# Fitting a nanobody to a Finegoldia glutaredoxin

How can a binder cover exposed hydrophobic side chains while satisfying the acidic groups around them? That is the problem posed by this largely helical site on a glutaredoxin from Finegoldia. All structures and binding effects described here are computed, and none has been measured.

Target sequence: MFEINVYTTNDDPLYDKTIKCIKDVLGEEDFNTYVRVLNIAKNEVSKEFLLENKINCVPVVRCNNYLVVGYDPEKIEKYINKGFDEYMQSKK

Starting nanobody (VHH): DVQLVESGGGLVQPGGSLRLSCAASESTFSTLIMAWYRQGPGEQRELVAVINHRGRAAYADSVKGRFTISRDNAKNMVYLLMSNLRPEDTAVYYCNRLDLDPWGQGTQVTVSS

Predicted starting complex, target first:
Amino acid sequence: MFEINVYTTNDDPLYDKTIKCIKDVLGEEDFNTYVRVLNIAKNEVSKEFLLENKINCVPVVRCNNYLVVGYDPEKIEKYINKGFDEYMQSKK
Amino acid sequence: DVQLVESGGGLVQPGGSLRLSCAASESTFSTLIMAWYRQGPGEQRELVAVINHRGRAAYADSVKGRFTISRDNAKNMVYLLMSNLRPEDTAVYYCNRLDLDPWGQGTQVTVSS
């Protein structure tokens, strides 16, 4: 299933900007459908994913195999589009 | 909930063209990623084309260059223009939101000499 993951915490000061950026790329209803917000303080699997990739800060936006570390609206749009194109080429 | 109805299928000779239509009902259609899928005899349903709310499209390699997905947000319509059709394009074609249930009845496309 196509999905986008946002890794964050309760006090991530960049969270609201990051969410707004993703909503501009997807639209509101598709944001609600495909975006999962993962609080790494409450989700050990999500925290381990960041540690394995040597990422020590939030937010992180993941689309398929692409990661945006920190708030970078140009990369967020680019990597959502690239992850979408890569997903399209998969056999699922 | 979005209700989707596919139409425009039929029998066509190899090399021919068809345009499929997908009518969306009382929804926020203009904000949705929309997709065309197909399922050939004895095959799994496969993603053929997708279009985002801004009109950016992507295609399966098997149809790239021959098929064009488009949308008309004023009419709540998604289209699939199929050109240079081949026998292997024979399938039931479905339109849907990306990776979501449920599925409509689809529209049959048969490419045969």

Numbering runs sequentially along each chain, without an antibody numbering scheme. Every mutation is in the nanobody, and each mutant is compared with the parent sequence, meaning the best design so far.

## 1. H53->K

Q: In CDR2, H53 rests against target L26. What does H53->K do?

A: The mutant is expected to be a stronger binder and becomes the parent sequence. K53 keeps the L26 contact and adds a hydrogen bond to the backbone of target D24. A flexible, positive side chain probably suits this acidic neighborhood.

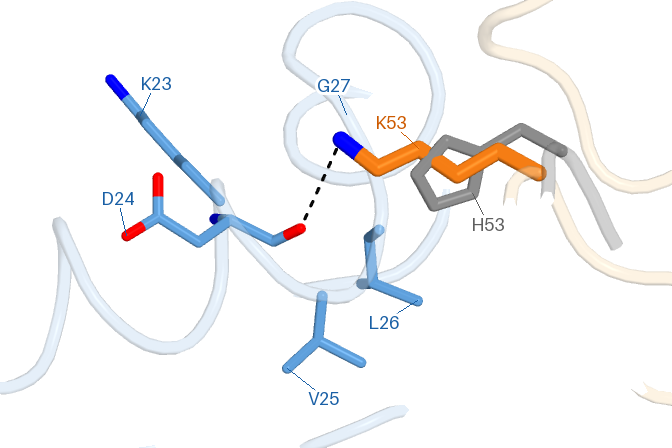
H53->K beside target D24, V25 and L26, with the old side chain gray, the new one orange and target residues blue. Dashes in these pictures mark polar contacts in a single prediction; the text counts only contacts that most of the models share.

## 2. R56->N

Q: R56 in CDR2 lies against target N81 and forms a salt bridge with target D85. How does R56->N fare?

A: It underperforms badly in silico, yielding no reliable binding geometry, and is dropped. Asparagine may be too short to engage D85.

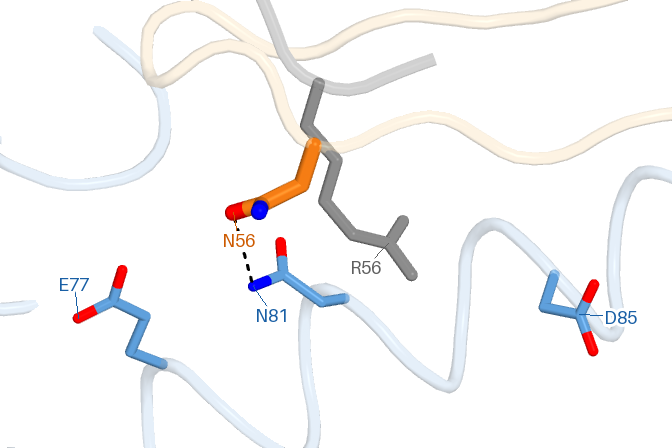
R56->N with target E77, N81 and D85.

## 3. T31->S

Q: T31 in CDR1 only grazes target L26, G27 and D30. What follows from T31->S?

A: Predicted binding is essentially unchanged, so the parent sequence stays. Serine is just as peripheral, suggesting that the threonine methyl contributes little.

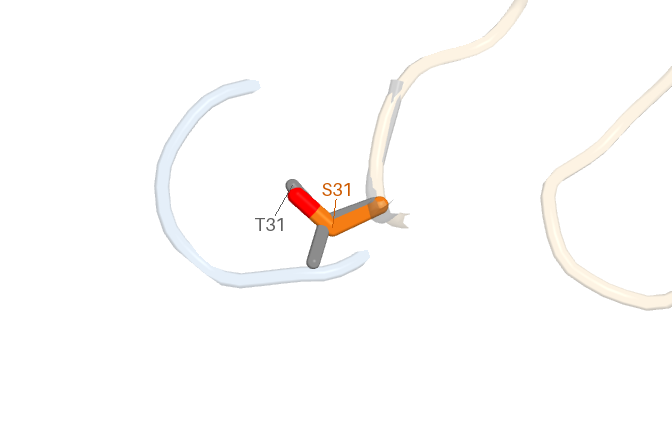
T31->S, with no target residue near enough to draw.

## 4. V50->T

Q: V50 in CDR2 sits against target F84 and M88. What is the effect of V50->T?

A: A much weaker binder is expected, with no convincing complex, and valine stays. Threonine has nearly the same shape, so the likely cost is placing a hydroxyl against nonpolar side chains that cannot replace its hydrogen bonds to water.

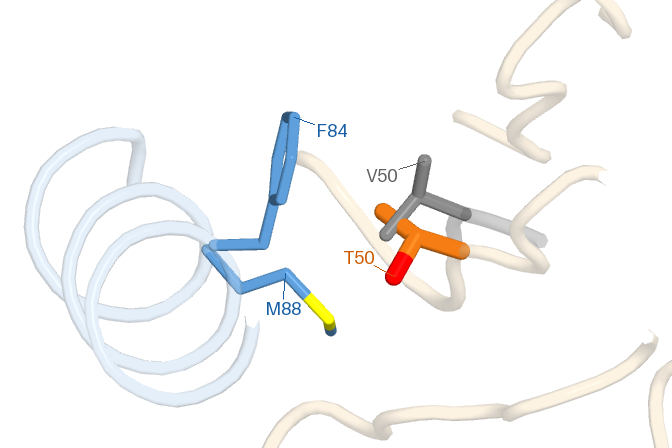
V50->T with target F84 and M88.

## 5. D99->E

Q: D99 in CDR3 touches target M1 and Y87, and hydrogen-bonds to Y87 and the F2 backbone. What happens with D99->E?

A: The mutant underperforms in silico and is set aside. E99 gains a salt bridge to target K91 but loses the bond to F2. The extra methylene may carry the carboxylate past its better position, and the new charge pair does not appear to compensate.

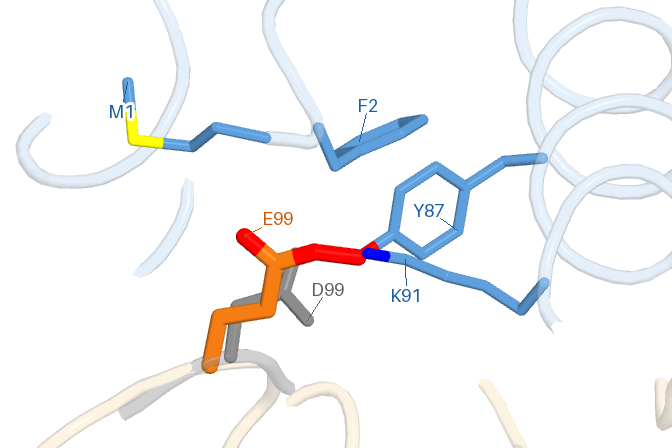
D99->E with target M1, F2, Y87 and K91.

## 6. L98->F

Q: L98 in CDR3 nestles against target F2 and F84, and its backbone hydrogen-bonds to target Y34. How does L98->F compare?

A: It is expected to be a far weaker binder than this parent sequence and is not kept. No dependable pose emerges, so contacts cannot explain the result.

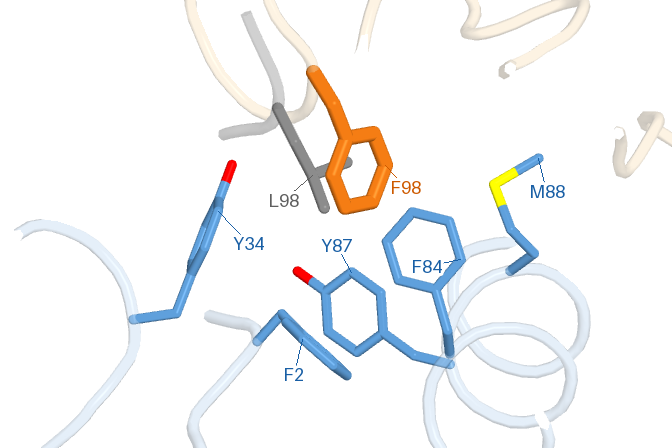
L98->F with target F2, Y34, F84, Y87 and M88.

## 7. N52->L

Q: N52 in CDR2 makes only glancing contact with target N81. What does N52->L change?

A: The mutant outperforms in silico and becomes the parent sequence. L52 settles against target F84, probably helping by covering exposed aromatic surface. The interface also shifts: nanobody I33 meets target Y34 and framework L47 meets target Y87, while K53 and R97 lose their hydrogen bonds to target D24 and T33, respectively.

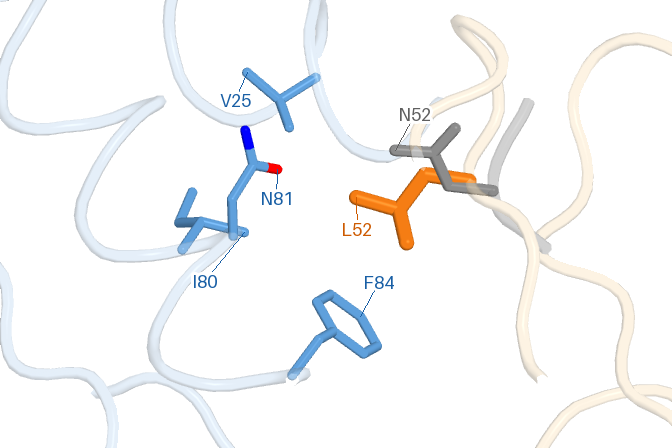
N52->L with target V25, I80, N81 and F84.

## 8. L98->G

Q: L98 now leans on target F2 and Y34, keeping its backbone bond to Y34. What comes of L98->G?

A: Predicted binding falls sharply, no credible pose is found, and the mutant is discarded. Glycine probably leaves the aromatic patch uncovered and loosens the loop.

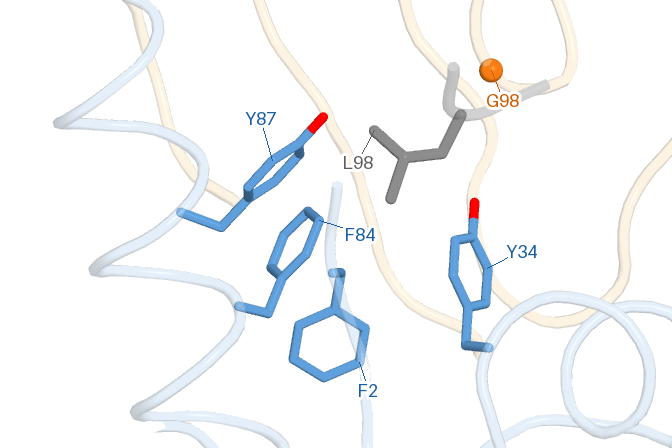
L98->G with target F2, Y34, F84 and Y87.

## 9. L32->P

Q: L32 in CDR1 lies along target E29. How does L32->P turn out?

A: It underperforms severely in silico, without a trustworthy complex, and is not adopted. Proline may distort the backbone next to nanobody I33, whose main chain hydrogen-bonds to target D30.

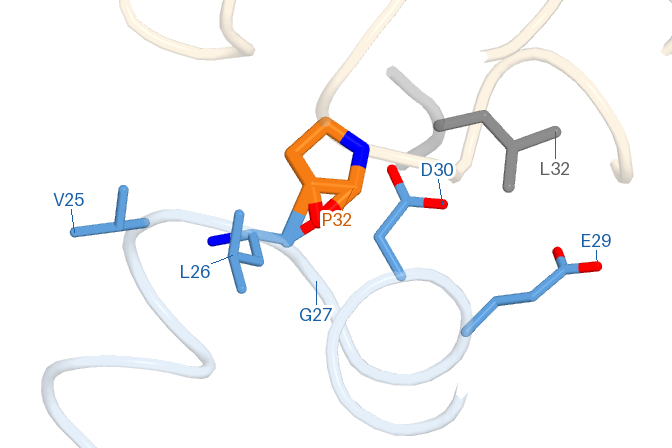
L32->P with target L26, G27, E29 and D30.

## 10. L32->I

Q: At that same contact with target E29, what does L32->I do?

A: This mutant is expected to be a weaker binder, so leucine remains. I32 only brushes target E29 and D30, and nanobody I33, R97 and D99 lose some packing. Branching closer to the backbone seems to fit less well, despite the similar hydrophobicity.

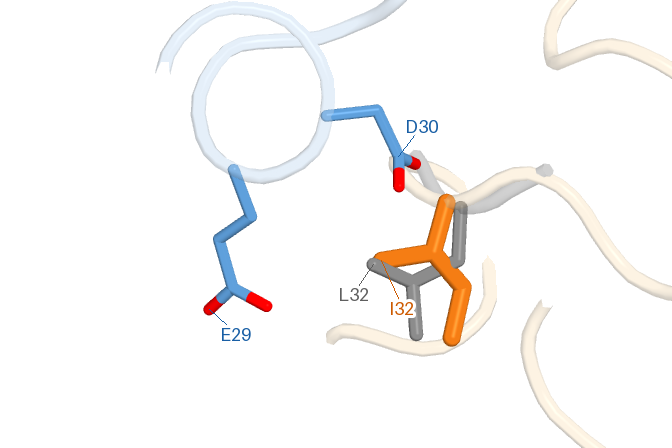
L32->I with target E29 and D30.

## 11. L98->F

Q: With L52 in the parent sequence, L98 contacts target F2 and Y34. What does L98->F do in this setting?

A: It outperforms in silico and is carried forward. F98 touches target F2, Y34, F84 and Y87 and keeps the backbone bond to Y34, so its ring plausibly fills this aromatic cluster more fully.

The parent sequence differs from that of mutant 6 only by N52->L. That mutation may seat the nanobody in a way that accommodates the ring, showing how a mutation's value can depend on the rest of the sequence.

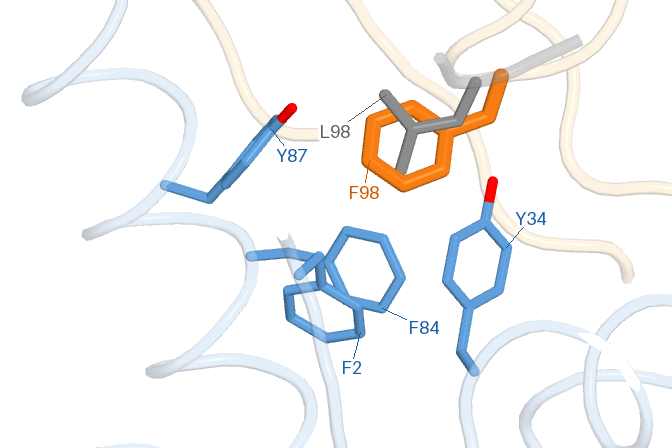
L98->F with target F2, Y34, F84 and Y87.

## 12. R56->I

Q: R56 still touches target N81 and pairs with target D85. What is the result of R56->I?

A: A far weaker binder is expected, and arginine stays. I56 keeps the N81 contact but offers nothing to D85. As with asparagine, failure to engage that carboxylate is the likely cause.

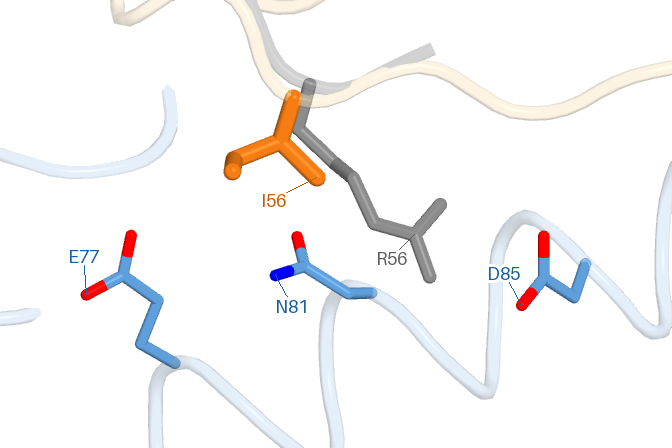
R56->I with target E77, N81 and D85.

## 13. R56->Y

Q: Starting again from arginine's contacts with target N81 and D85, how does R56->Y perform?

A: The mutant is expected to be a stronger binder and takes over as the parent sequence. Y56 lies against both residues and hydrogen-bonds to D85, while nanobody A58 also meets D85. Positive charge appears optional here if the side chain has the reach to donate a hydrogen bond.

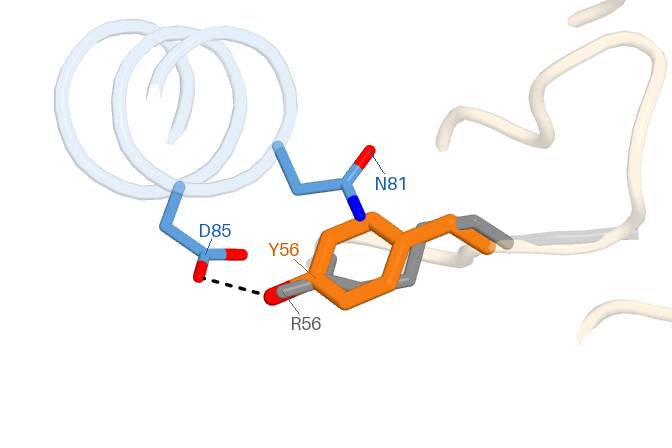
R56->Y with target N81 and D85.

## 14. K53->H

Q: K53 currently touches target D24 and L26 and hydrogen-bonds to the D24 backbone. What does the reversion K53->H bring?

A: It underperforms in silico, and lysine is retained. H53 bonds to the backbones of target D24 and G27, but packing against D24 disappears, as does that between nanobody R54 and target E77. Since histidine can also make the backbone bond, lysine's advantage may lie in charge or reach.

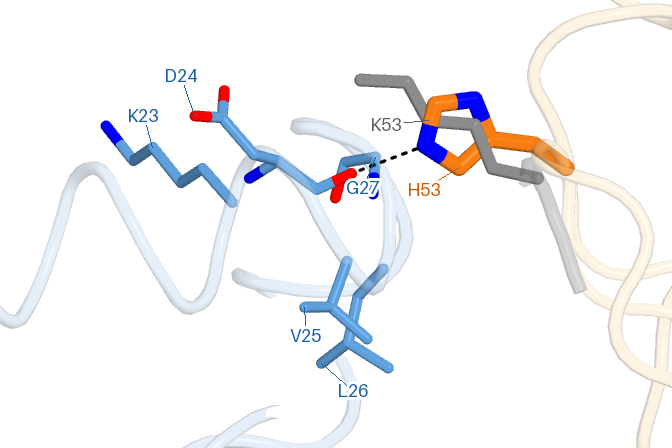
K53->H with target D24, L26 and G27.

## 15. L100->Q

Q: L100 in CDR3 has no lasting contact with the target in this parent sequence. What about L100->Q?

A: The two perform about equally in silico, and the parent sequence stands. Q100 likewise stays clear of the target, which probably explains the tolerance. Nanobody K53 loses its contacts with target D24 at no evident cost.

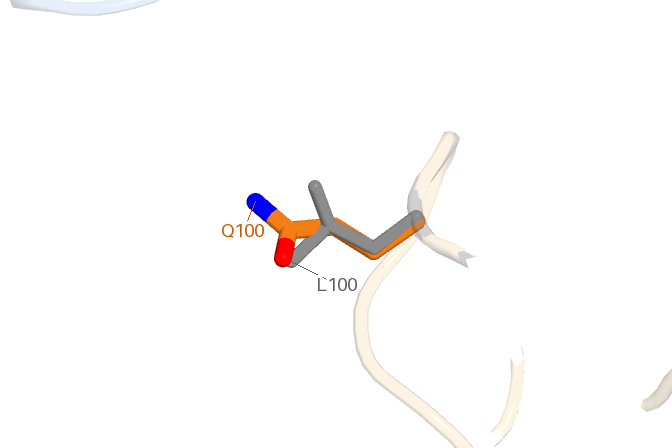
L100->Q, with no target residue within drawing range.

## 16. R54->S

Q: R54 in CDR2 rests on target E77 and forms a salt bridge with it. Where does R54->S lead?

A: Expected binding is about the same, and the mutation is not taken up. The salt bridge goes, but S54 touches target V25, and both S54 and K53 form main-chain hydrogen bonds with the V25 backbone. These may offset the loss.

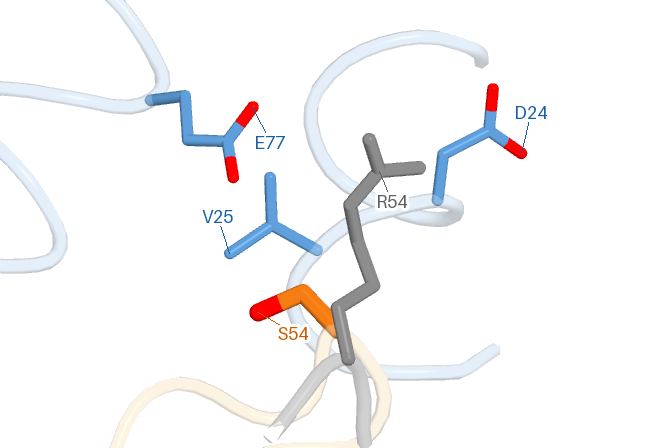
R54->S with target D24, V25 and E77.

## 17. R54->K

Q: At the same salt bridge to target E77, what does R54->K do?

A: Little changes in silico, so R54 stays. K54 pairs with both D24 and E77 of the target, while nanobody K53 loses its packing against D24. An added salt bridge need not help, perhaps because water competes for these charges.

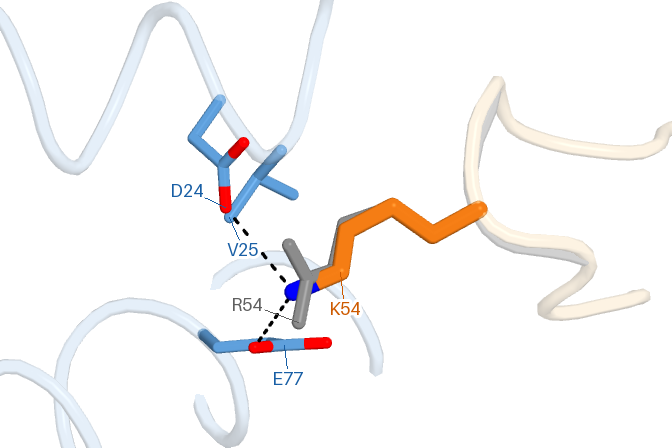
R54->K with target D24, V25 and E77.

## 18. R97->N

Q: R97 in CDR3 forms salt bridges with target E29 and D30. How does R97->N come out?

A: The mutant is expected to be a weaker binder and is left behind. N97 makes no persistent target contact, and nanobody K53 also lets go of target D24. Asparagine presumably lacks the length and charge to hold the acidic pair.

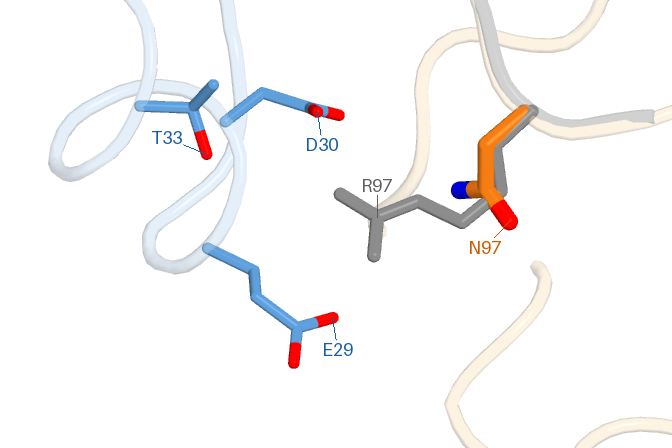
R97->N with target E29, D30 and T33.

## What the target asks of a binder

The best design overall is mutant 13, carrying N52->L + H53->K + R56->Y + L98->F. It far outperforms the starting nanobody in silico, and its interface is predicted with confidence.

Final sequence: DVQLVESGGGLVQPGGSLRLSCAASESTFSTLIMAWYRQGPGEQRELVAVILKRGYAAYADSVKGRFTISRDNAKNMVYLLMSNLRPEDTAVYYCNRFDLDPWGQGTQVTVSS

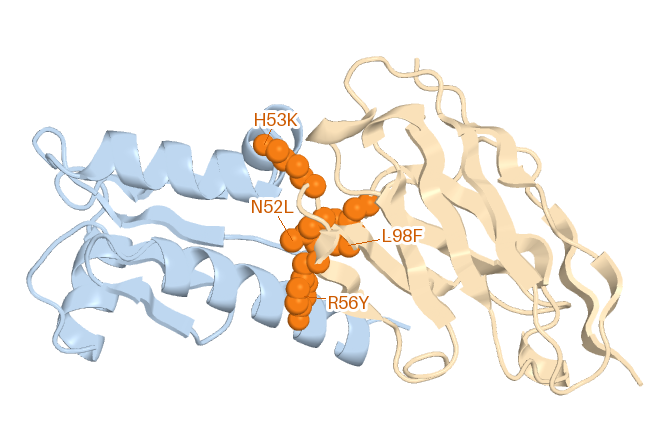
The final complex, with the target pale blue, the nanobody pale orange and side chains that differ from the start as orange spheres.

The predictions favor a hydrophobic center. Nanobody V50 and L52 cover target M88 and F84, and F98 fills the cluster of target F2, Y34, F84 and Y87, though phenylalanine is favored only with L52 present.

Around that center, they favor side chains that reach the acids: nanobody R97 for target E29 and D30, K53 near target D24, and Y56 donating a hydrogen bond to target D85. Leucine at nanobody position 32 and aspartate at 99 are preferred to their close relatives, while positions 31, 54 and 100 tolerate the substitutions tried.

The predictions disfavor threonine at 50, glycine at 98, proline or isoleucine at 32, glutamate at 99, and side chains at 56 or 97 that cannot engage their acidic partners.